User: The target is a carboxymuconolactone decarboxylase-like domain-containing protein from Nocardia.

Its sequence: MWLGAVESGHDRVARTVLGGIRRSSRMEPPAVLKLLFYRHRFFGTPLSDMFQQSLRGPSFWTVAEREIFATATSEANECPFCYSAHHAIAGAYIDIGVVDRALTDNGDSPMRPEAQAMIEFLRRMTRDPDGLTPADADKVRQAGVSDEAFEEAVWVGTFFNVINRMLNTFGAPALDERGSRVGARFIKSFGYRVPAPIRLFSRGT

The starting nanobody: QLQLVESGGGLVQAGGSMRLSCAASRNIANLRMGWHRQAPGKQRELVAKIMFTVTYYADSVKGRFTISRDNTKNTVYLQMNSLKVEDTAVYYCAATDMRYGITYWGQGTQVTVSS

Predicted complex (target, then binder):
């Protein structure tokens, strides 16, 4: 990443946790963890809690659908890190061929109409938010999406617009195949919340 | 605008190999690049796709075909190994500019696999 403070400017607890991850995984910690742990009280811990609630909490949308929403948003923002990460995470919950066909506009999407309409909305919301009209929301409603389901998916898209911008600003590279596989297994096992040591010390700055 | 020019198609015997190339008129680093194919009387199908470091392959070609790209040459490749008669199709290069949601297509190149 382009900012040295995000790479190595961490406090003691964050350095200890990153070191532990490095030892246990035999890999450099992914860029998103370095970012979230740098200003964990202000940014990392609150944002990880919003990710956990929106991506793993109760929802009309399945876990796989929400990961596909995140992937579609990240693709529209040209975020190499987030696209590679969430593509792999979605593939831990649903066949990867389904993920790729849902994201390719060739009329062969296997997604239910509600999810496909929502993917299209999140792309438009990301590319051209100033051009949104009531007609855009009506298309989603006509596909069978309730107001509550619509809001839930919009939160996913909104939080991914935030993290896509942060990671792009600091030049986070795409994950390679191993990094994305290891990261997907980790998120499937432990979710999005920052580790307990980080969360405990987010009260102090 | 984006222009795509495929090359490398032709006639090949079953079990053989062939490499398709797709030259783009501009930088492809942030584009979703893909190969599709259409056999006579069939629907066009996605064969392979690459976005950043992430690749996808249709089940019918997984393990035999490899998509790759060289961003310095603005070129995408499809390496096709262990070709089968059922791989016979017109192969199309596609590039999607995700900022605008626009997909550009090449004119296609014929691949014919004889027994």

Where is the site?

Reply: It is mostly helical and includes target residues E75, E78, Y83, D100 and R127. Numbering runs sequentially along each chain rather than by an antibody scheme. All structures and outcomes here are computed, not measured.

User: Binder N30, in CDR1, rests against target E78. What does N30K do?

Reply: It gives a predicted gain and becomes the current lead. Lysine keeps that contact, and its positive charge probably suits the acidic neighbor.

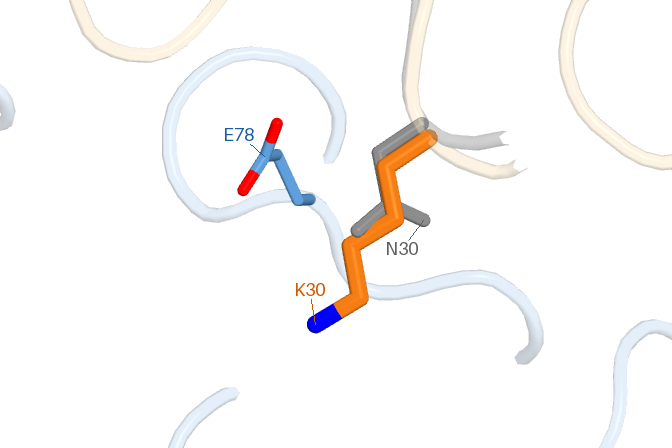
N30K beside target E78, with the old side chain gray, the new one orange and target residues blue. In every panel, a dashed line is a polar contact in that particular model; a bond that most other predictions lack is treated as absent in the text.

User: What about F52H+Y56K+M98L? F52 lies against target E78, C79, P80 and Y83, Y56 against target D100, and M98 against target E75, with a backbone hydrogen bond to target R127.

Reply: The predicted loss is large. No reliable pose emerges, so the cause is unclear, though replacing two aromatic contacts with more polar side chains may contribute.

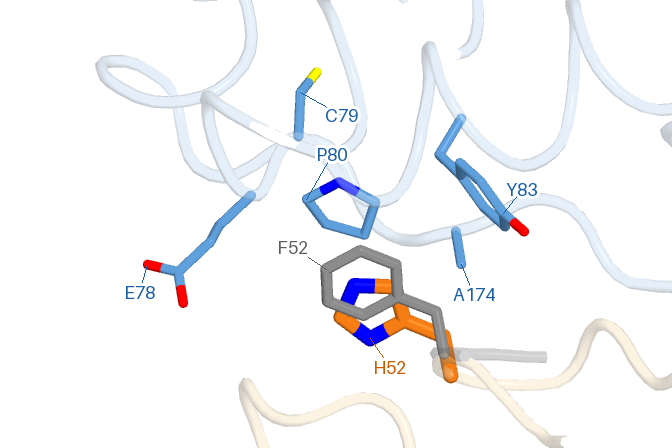
F52H overlaid on the earlier pose, near target E78, P80 and Y83.

User: And R32T+F52Y? Besides changing that ring, it replaces R32, which forms salt bridges with target E75 and D105 and hydrogen-bonds to target L103's backbone.

Reply: This design suffers a large predicted loss. T32 only grazes target E75, while Y52 retains target P80 and Y83. Losing arginine's polar network is the likeliest cause, though neither mutation is isolated.

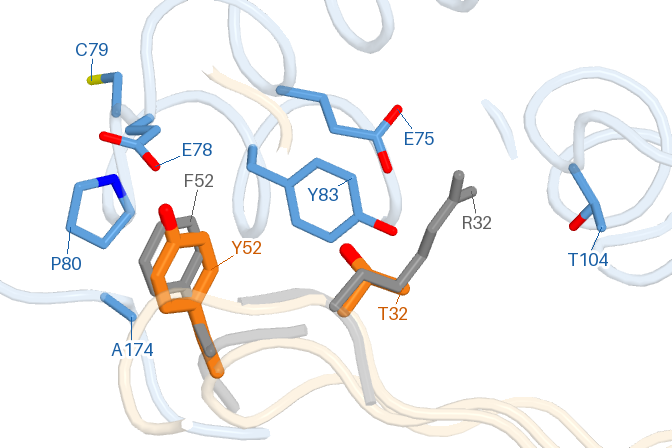
R32T+F52Y near target E75, P80 and Y83.

User: V54, in CDR2, nestles against target Y83, S84 and H87. How does V54L fare?

Reply: It brings a large predicted loss, with no dependable pose. Leucine may be too long to fit against this helix.

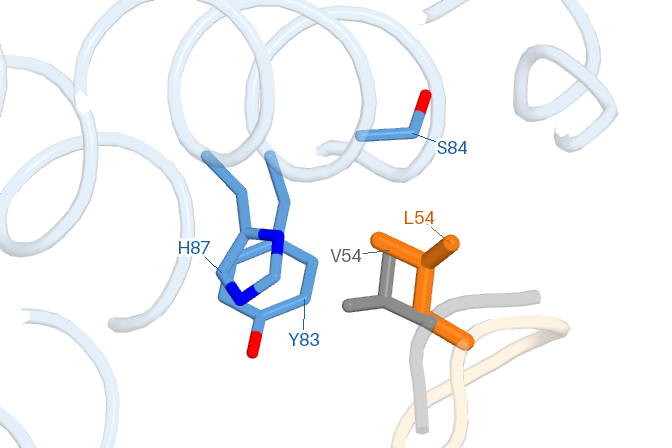
V54L beside target Y83, S84 and H87.

User: In CDR3, D97 sits near the like-charged target E78, and M98 contacts target E75 and R127. What happens with D97R+M98P?

Reply: A predicted gain makes this the current lead, with N30K retained. R97 forms a salt bridge with target E78. P98 touches target E75 and E78 and keeps the backbone bond to R127, while binder R99 adds a backbone hydrogen bond to target E78. Removing repulsion and stiffening the loop could both help.

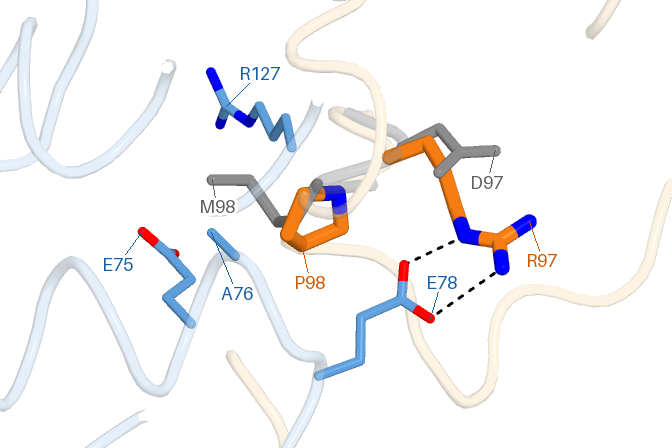
D97R+M98P with target E75, E78 and R127.

User: What does R32Y alone do? R32 engages target E75, D105 and L103, though close to the positive target R123.

Reply: The result is a large predicted loss, without a trustworthy pose. Arginine's pairing with the acids apparently outweighs any repulsion.

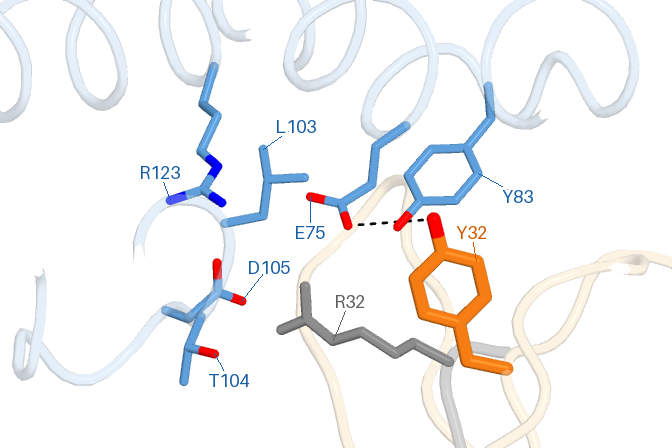
R32Y near target E75, L103, D105 and R123.

User: And R32Y+Y100L+G101N? Both added CDR3 positions brush target R127, and G101 also skims target D105.

Reply: Again the predicted loss is large. Y32 hydrogen-bonds to target E75, N101 meets target R127, and L100 has no stable contact. Arginine's salt bridges are gone, as is binder K49's with target D100. R32Y alone could explain the outcome.

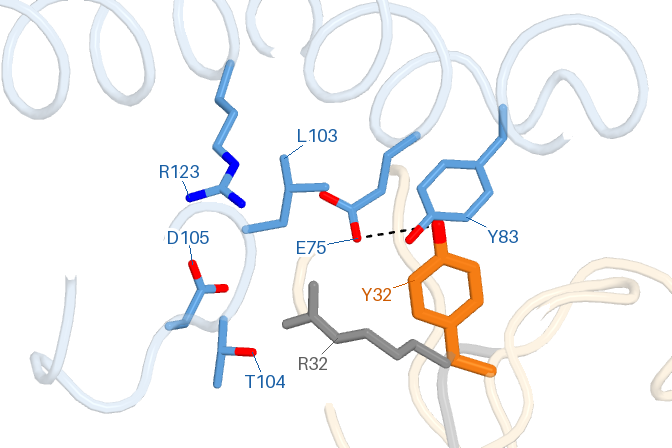
R32Y amid target E75, Y83 and D105.

User: R99 holds target E78 through packing, a salt bridge and a backbone bond, while Y100 hardly reaches target R127. What about R99E+Y100F?

Reply: A large predicted loss follows, and the pose is uncertain. Placing glutamate beside target E78 probably turns attraction into repulsion, although Y100F may contribute.

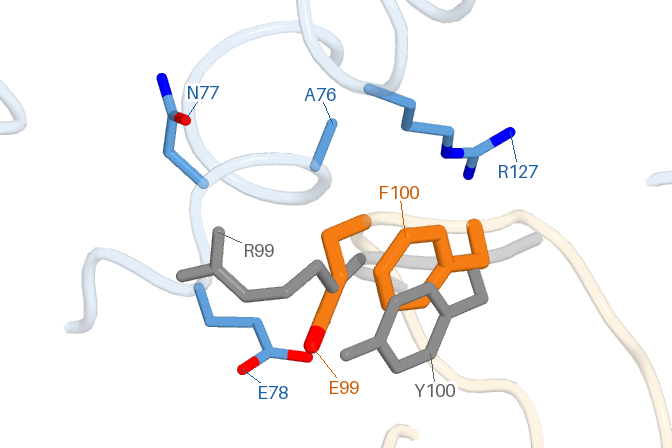
R99E+Y100F overlaid on the earlier pose, near target N77, E78 and R127.

User: R97 also pairs with target E78. What does R97K change?

Reply: The prediction is essentially unchanged, so the current lead stays. Lysine makes no lasting target contact, suggesting that this salt bridge is dispensable. The earlier gain may owe more to removing aspartate or adding proline.

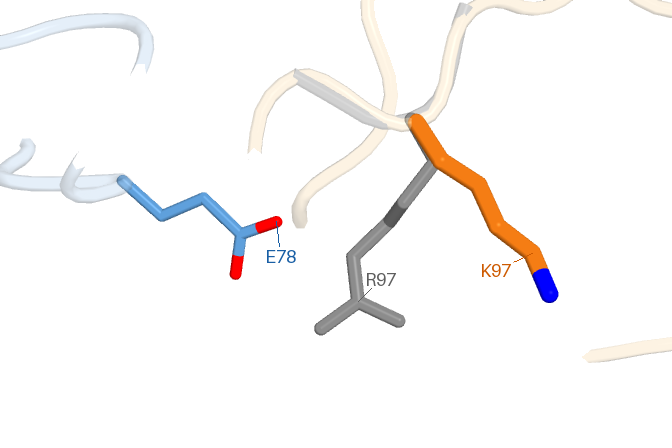
R97K beside target E78.

User: How about F52W+Y100N? F52 covers target E78, C79, P80 and Y83, and Y100 grazes target R127.

Reply: It comes out about level and is not carried forward. Both new residues keep those contacts, so position 52 seems to accept a larger ring. Binder R97 loses target E78, again with little apparent cost.

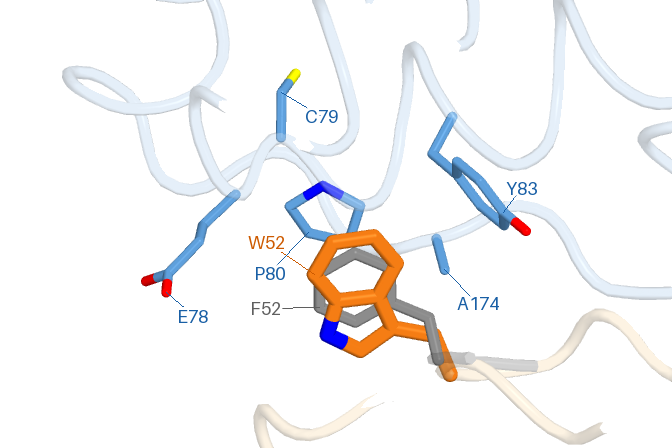
F52W against target E78, C79, P80 and Y83.

User: What about A29E+F52Y+Y57E? F52 occupies that same patch, while A29 and Y57 have no persistent target contact.

Reply: This design earns a predicted gain, and all three mutations join the current lead. Y52 rests on target P80, Y83 and A174, and binder Y56 picks up target I96, although binder D59 nears the like-charged target D95. Neither glutamate makes steady contact. Better CDR2 packing is plausible, but no single mutation can be credited.

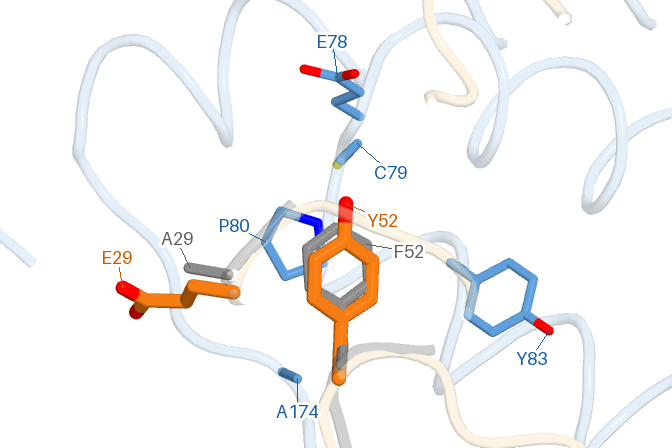
A29E and F52Y, shown with target P80, Y83 and A174.

User: R32 now engages target E75 and L103. T53 touches target A174 and hydrogen-bonds to target L175's backbone. What does R32H+T53E do?

Reply: It produces a large predicted loss. H32 offers target E75 only a hydrogen bond, and E53 loses steady contact. Histidine probably lacks arginine's reach and charge, though either mutation could be costly.

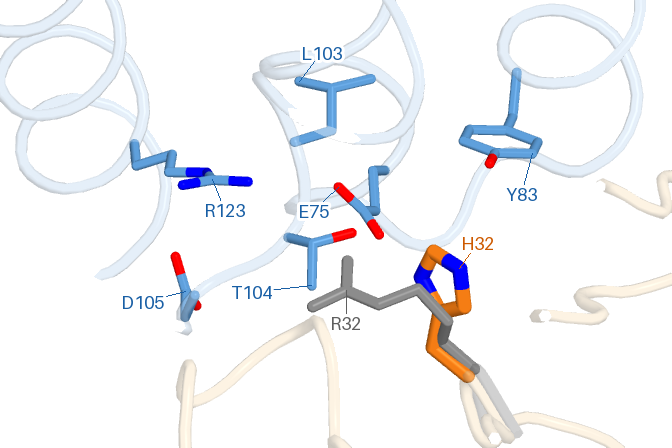
R32H near target E75, L103 and D105.

User: And Y52Q+Y56M+T103I? Y52 contacts target P80, Y83 and A174, Y56 contacts target I96, G97 and D100, and binder T103 has no regular partner.

Reply: The predicted loss is large, with no convincing pose to inspect. The two rings may supply broad packing surfaces that flexible side chains cannot replace.

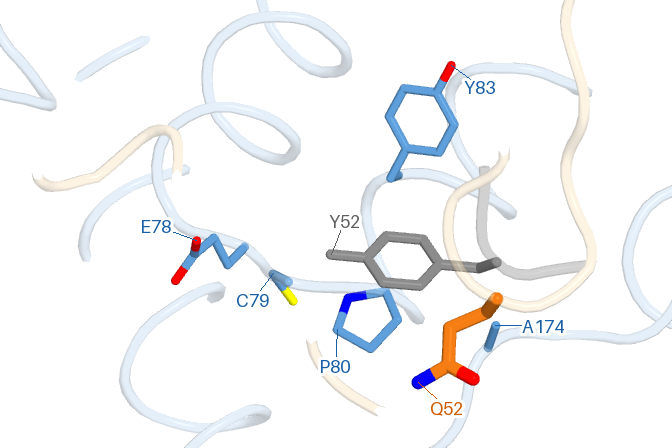
Y52Q beside target P80, Y83 and A174.

User: M51 leans on target Y83, T53 meets target A174 and L175, and Y100 skims target R127. How does M51F+T53Y+Y100L fare?

Reply: It shows a predicted loss. F51 adds target E75 and L100 still skims target R127, but Y53 loses the backbone hydrogen bond, and binder Y52 leaves target Y83 and A174. The extra bulk may displace CDR2.

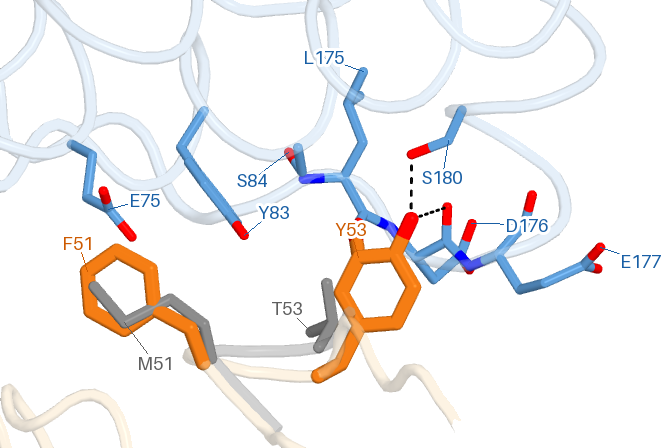
M51F and T53Y near target E75, Y83 and L175.

User: What about P98N+G101L? P98 contacts target E75, E78 and R127, while G101 lightly touches target D105 and R127.

Reply: A large predicted loss results. N98 makes backbone hydrogen bonds to target E78 and R127, and L101 lies against the latter. However, binder R32 and K49 lose their hydrogen bonds to target L103 and Y83, respectively. Replacing proline and glycine may reshape CDR3 and shift the binder.

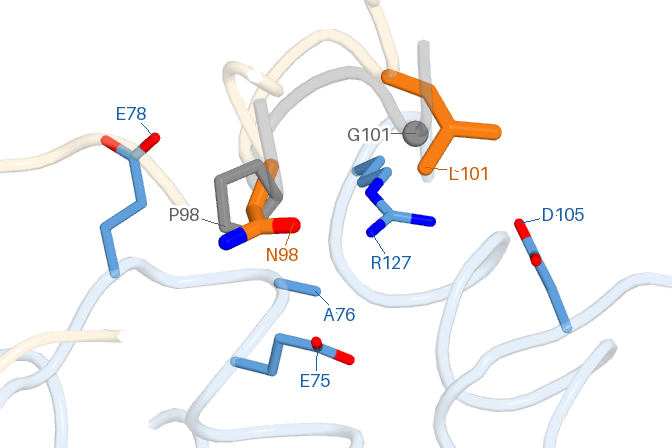
P98N+G101L with target E75, E78, D105 and R127.

User: What does G101D alone do, at that spot near target D105 and R127?

Reply: It gives a predicted loss. Aspartate forms a salt bridge with target R127 but sits near the negative target D105, and binder K49, T53 and Y56 lose contacts. Repulsion or crowding probably outweighs the new pairing.

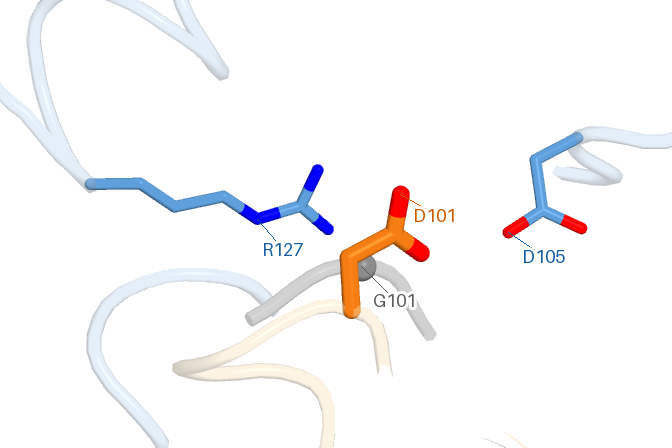
G101D with target D105 and R127.

User: And Y52H+R97W+P98D? Y52 sits on target P80, Y83 and A174, R97 pairs with target E78, and P98 meets target E75, E78 and R127.

Reply: The design takes a large predicted loss and has no reliable pose. Aspartate beside two target acids is a plausible cause, but the mutations cannot be separated.

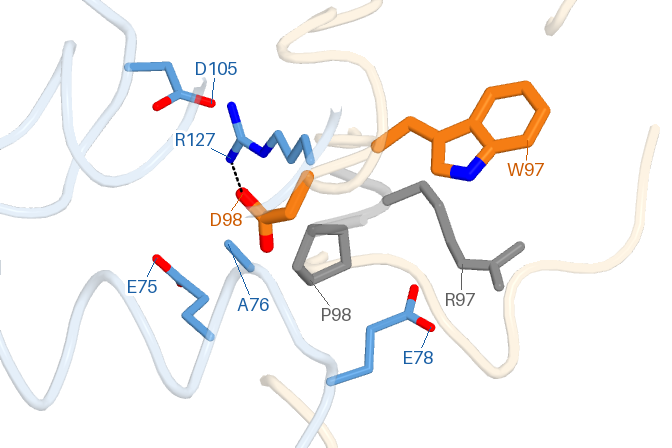
R97W and P98D near target E75, E78 and R127.

User: Which design is best overall?

Reply: The current lead, N30K+D97R+M98P+A29E+F52Y+Y57E, shows a large predicted gain over the start and a confidently modelled interface.

Its sequence: QLQLVESGGGLVQAGGSMRLSCAASRNIEKLRMGWHRQAPGKQRELVAKIMYTVTYEADSVKGRFTISRDNTKNTVYLQMNSLKVEDTAVYYCAATRPRYGITYWGQGTQVTVSS

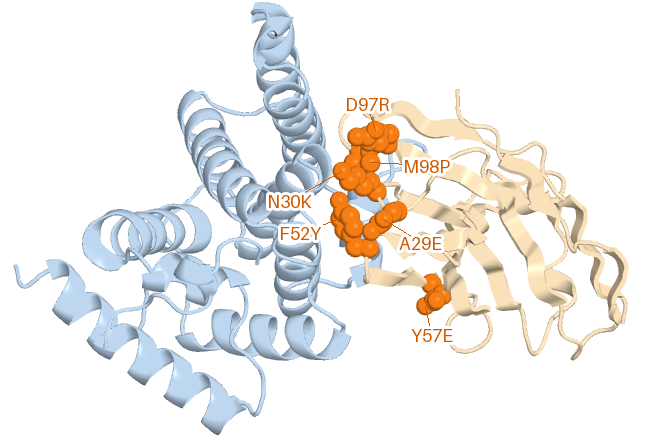
The final complex, with the target pale blue, the binder pale orange and mutated side chains as orange spheres.

User: What does this target want from a binder?

Reply: The predictions favor positive side chains facing its acids: binder R32 at target E75, K49 at target D100, and K30 and R99 at target E78. Binder position 97 accepts arginine or lysine alongside P98.

In CDR2, they favor phenylalanine, tyrosine or tryptophan at 52 over target P80 and Y83, compact T53 and V54, and Y56 against target I96, G97 and D100.

They disfavor replacing binder R32, lengthening V54 to leucine, or putting aspartate at 101. Acids at binder 97 to 99 and extra bulk at 51 and 53 also look unfavorable, though that evidence comes only from combined mutations.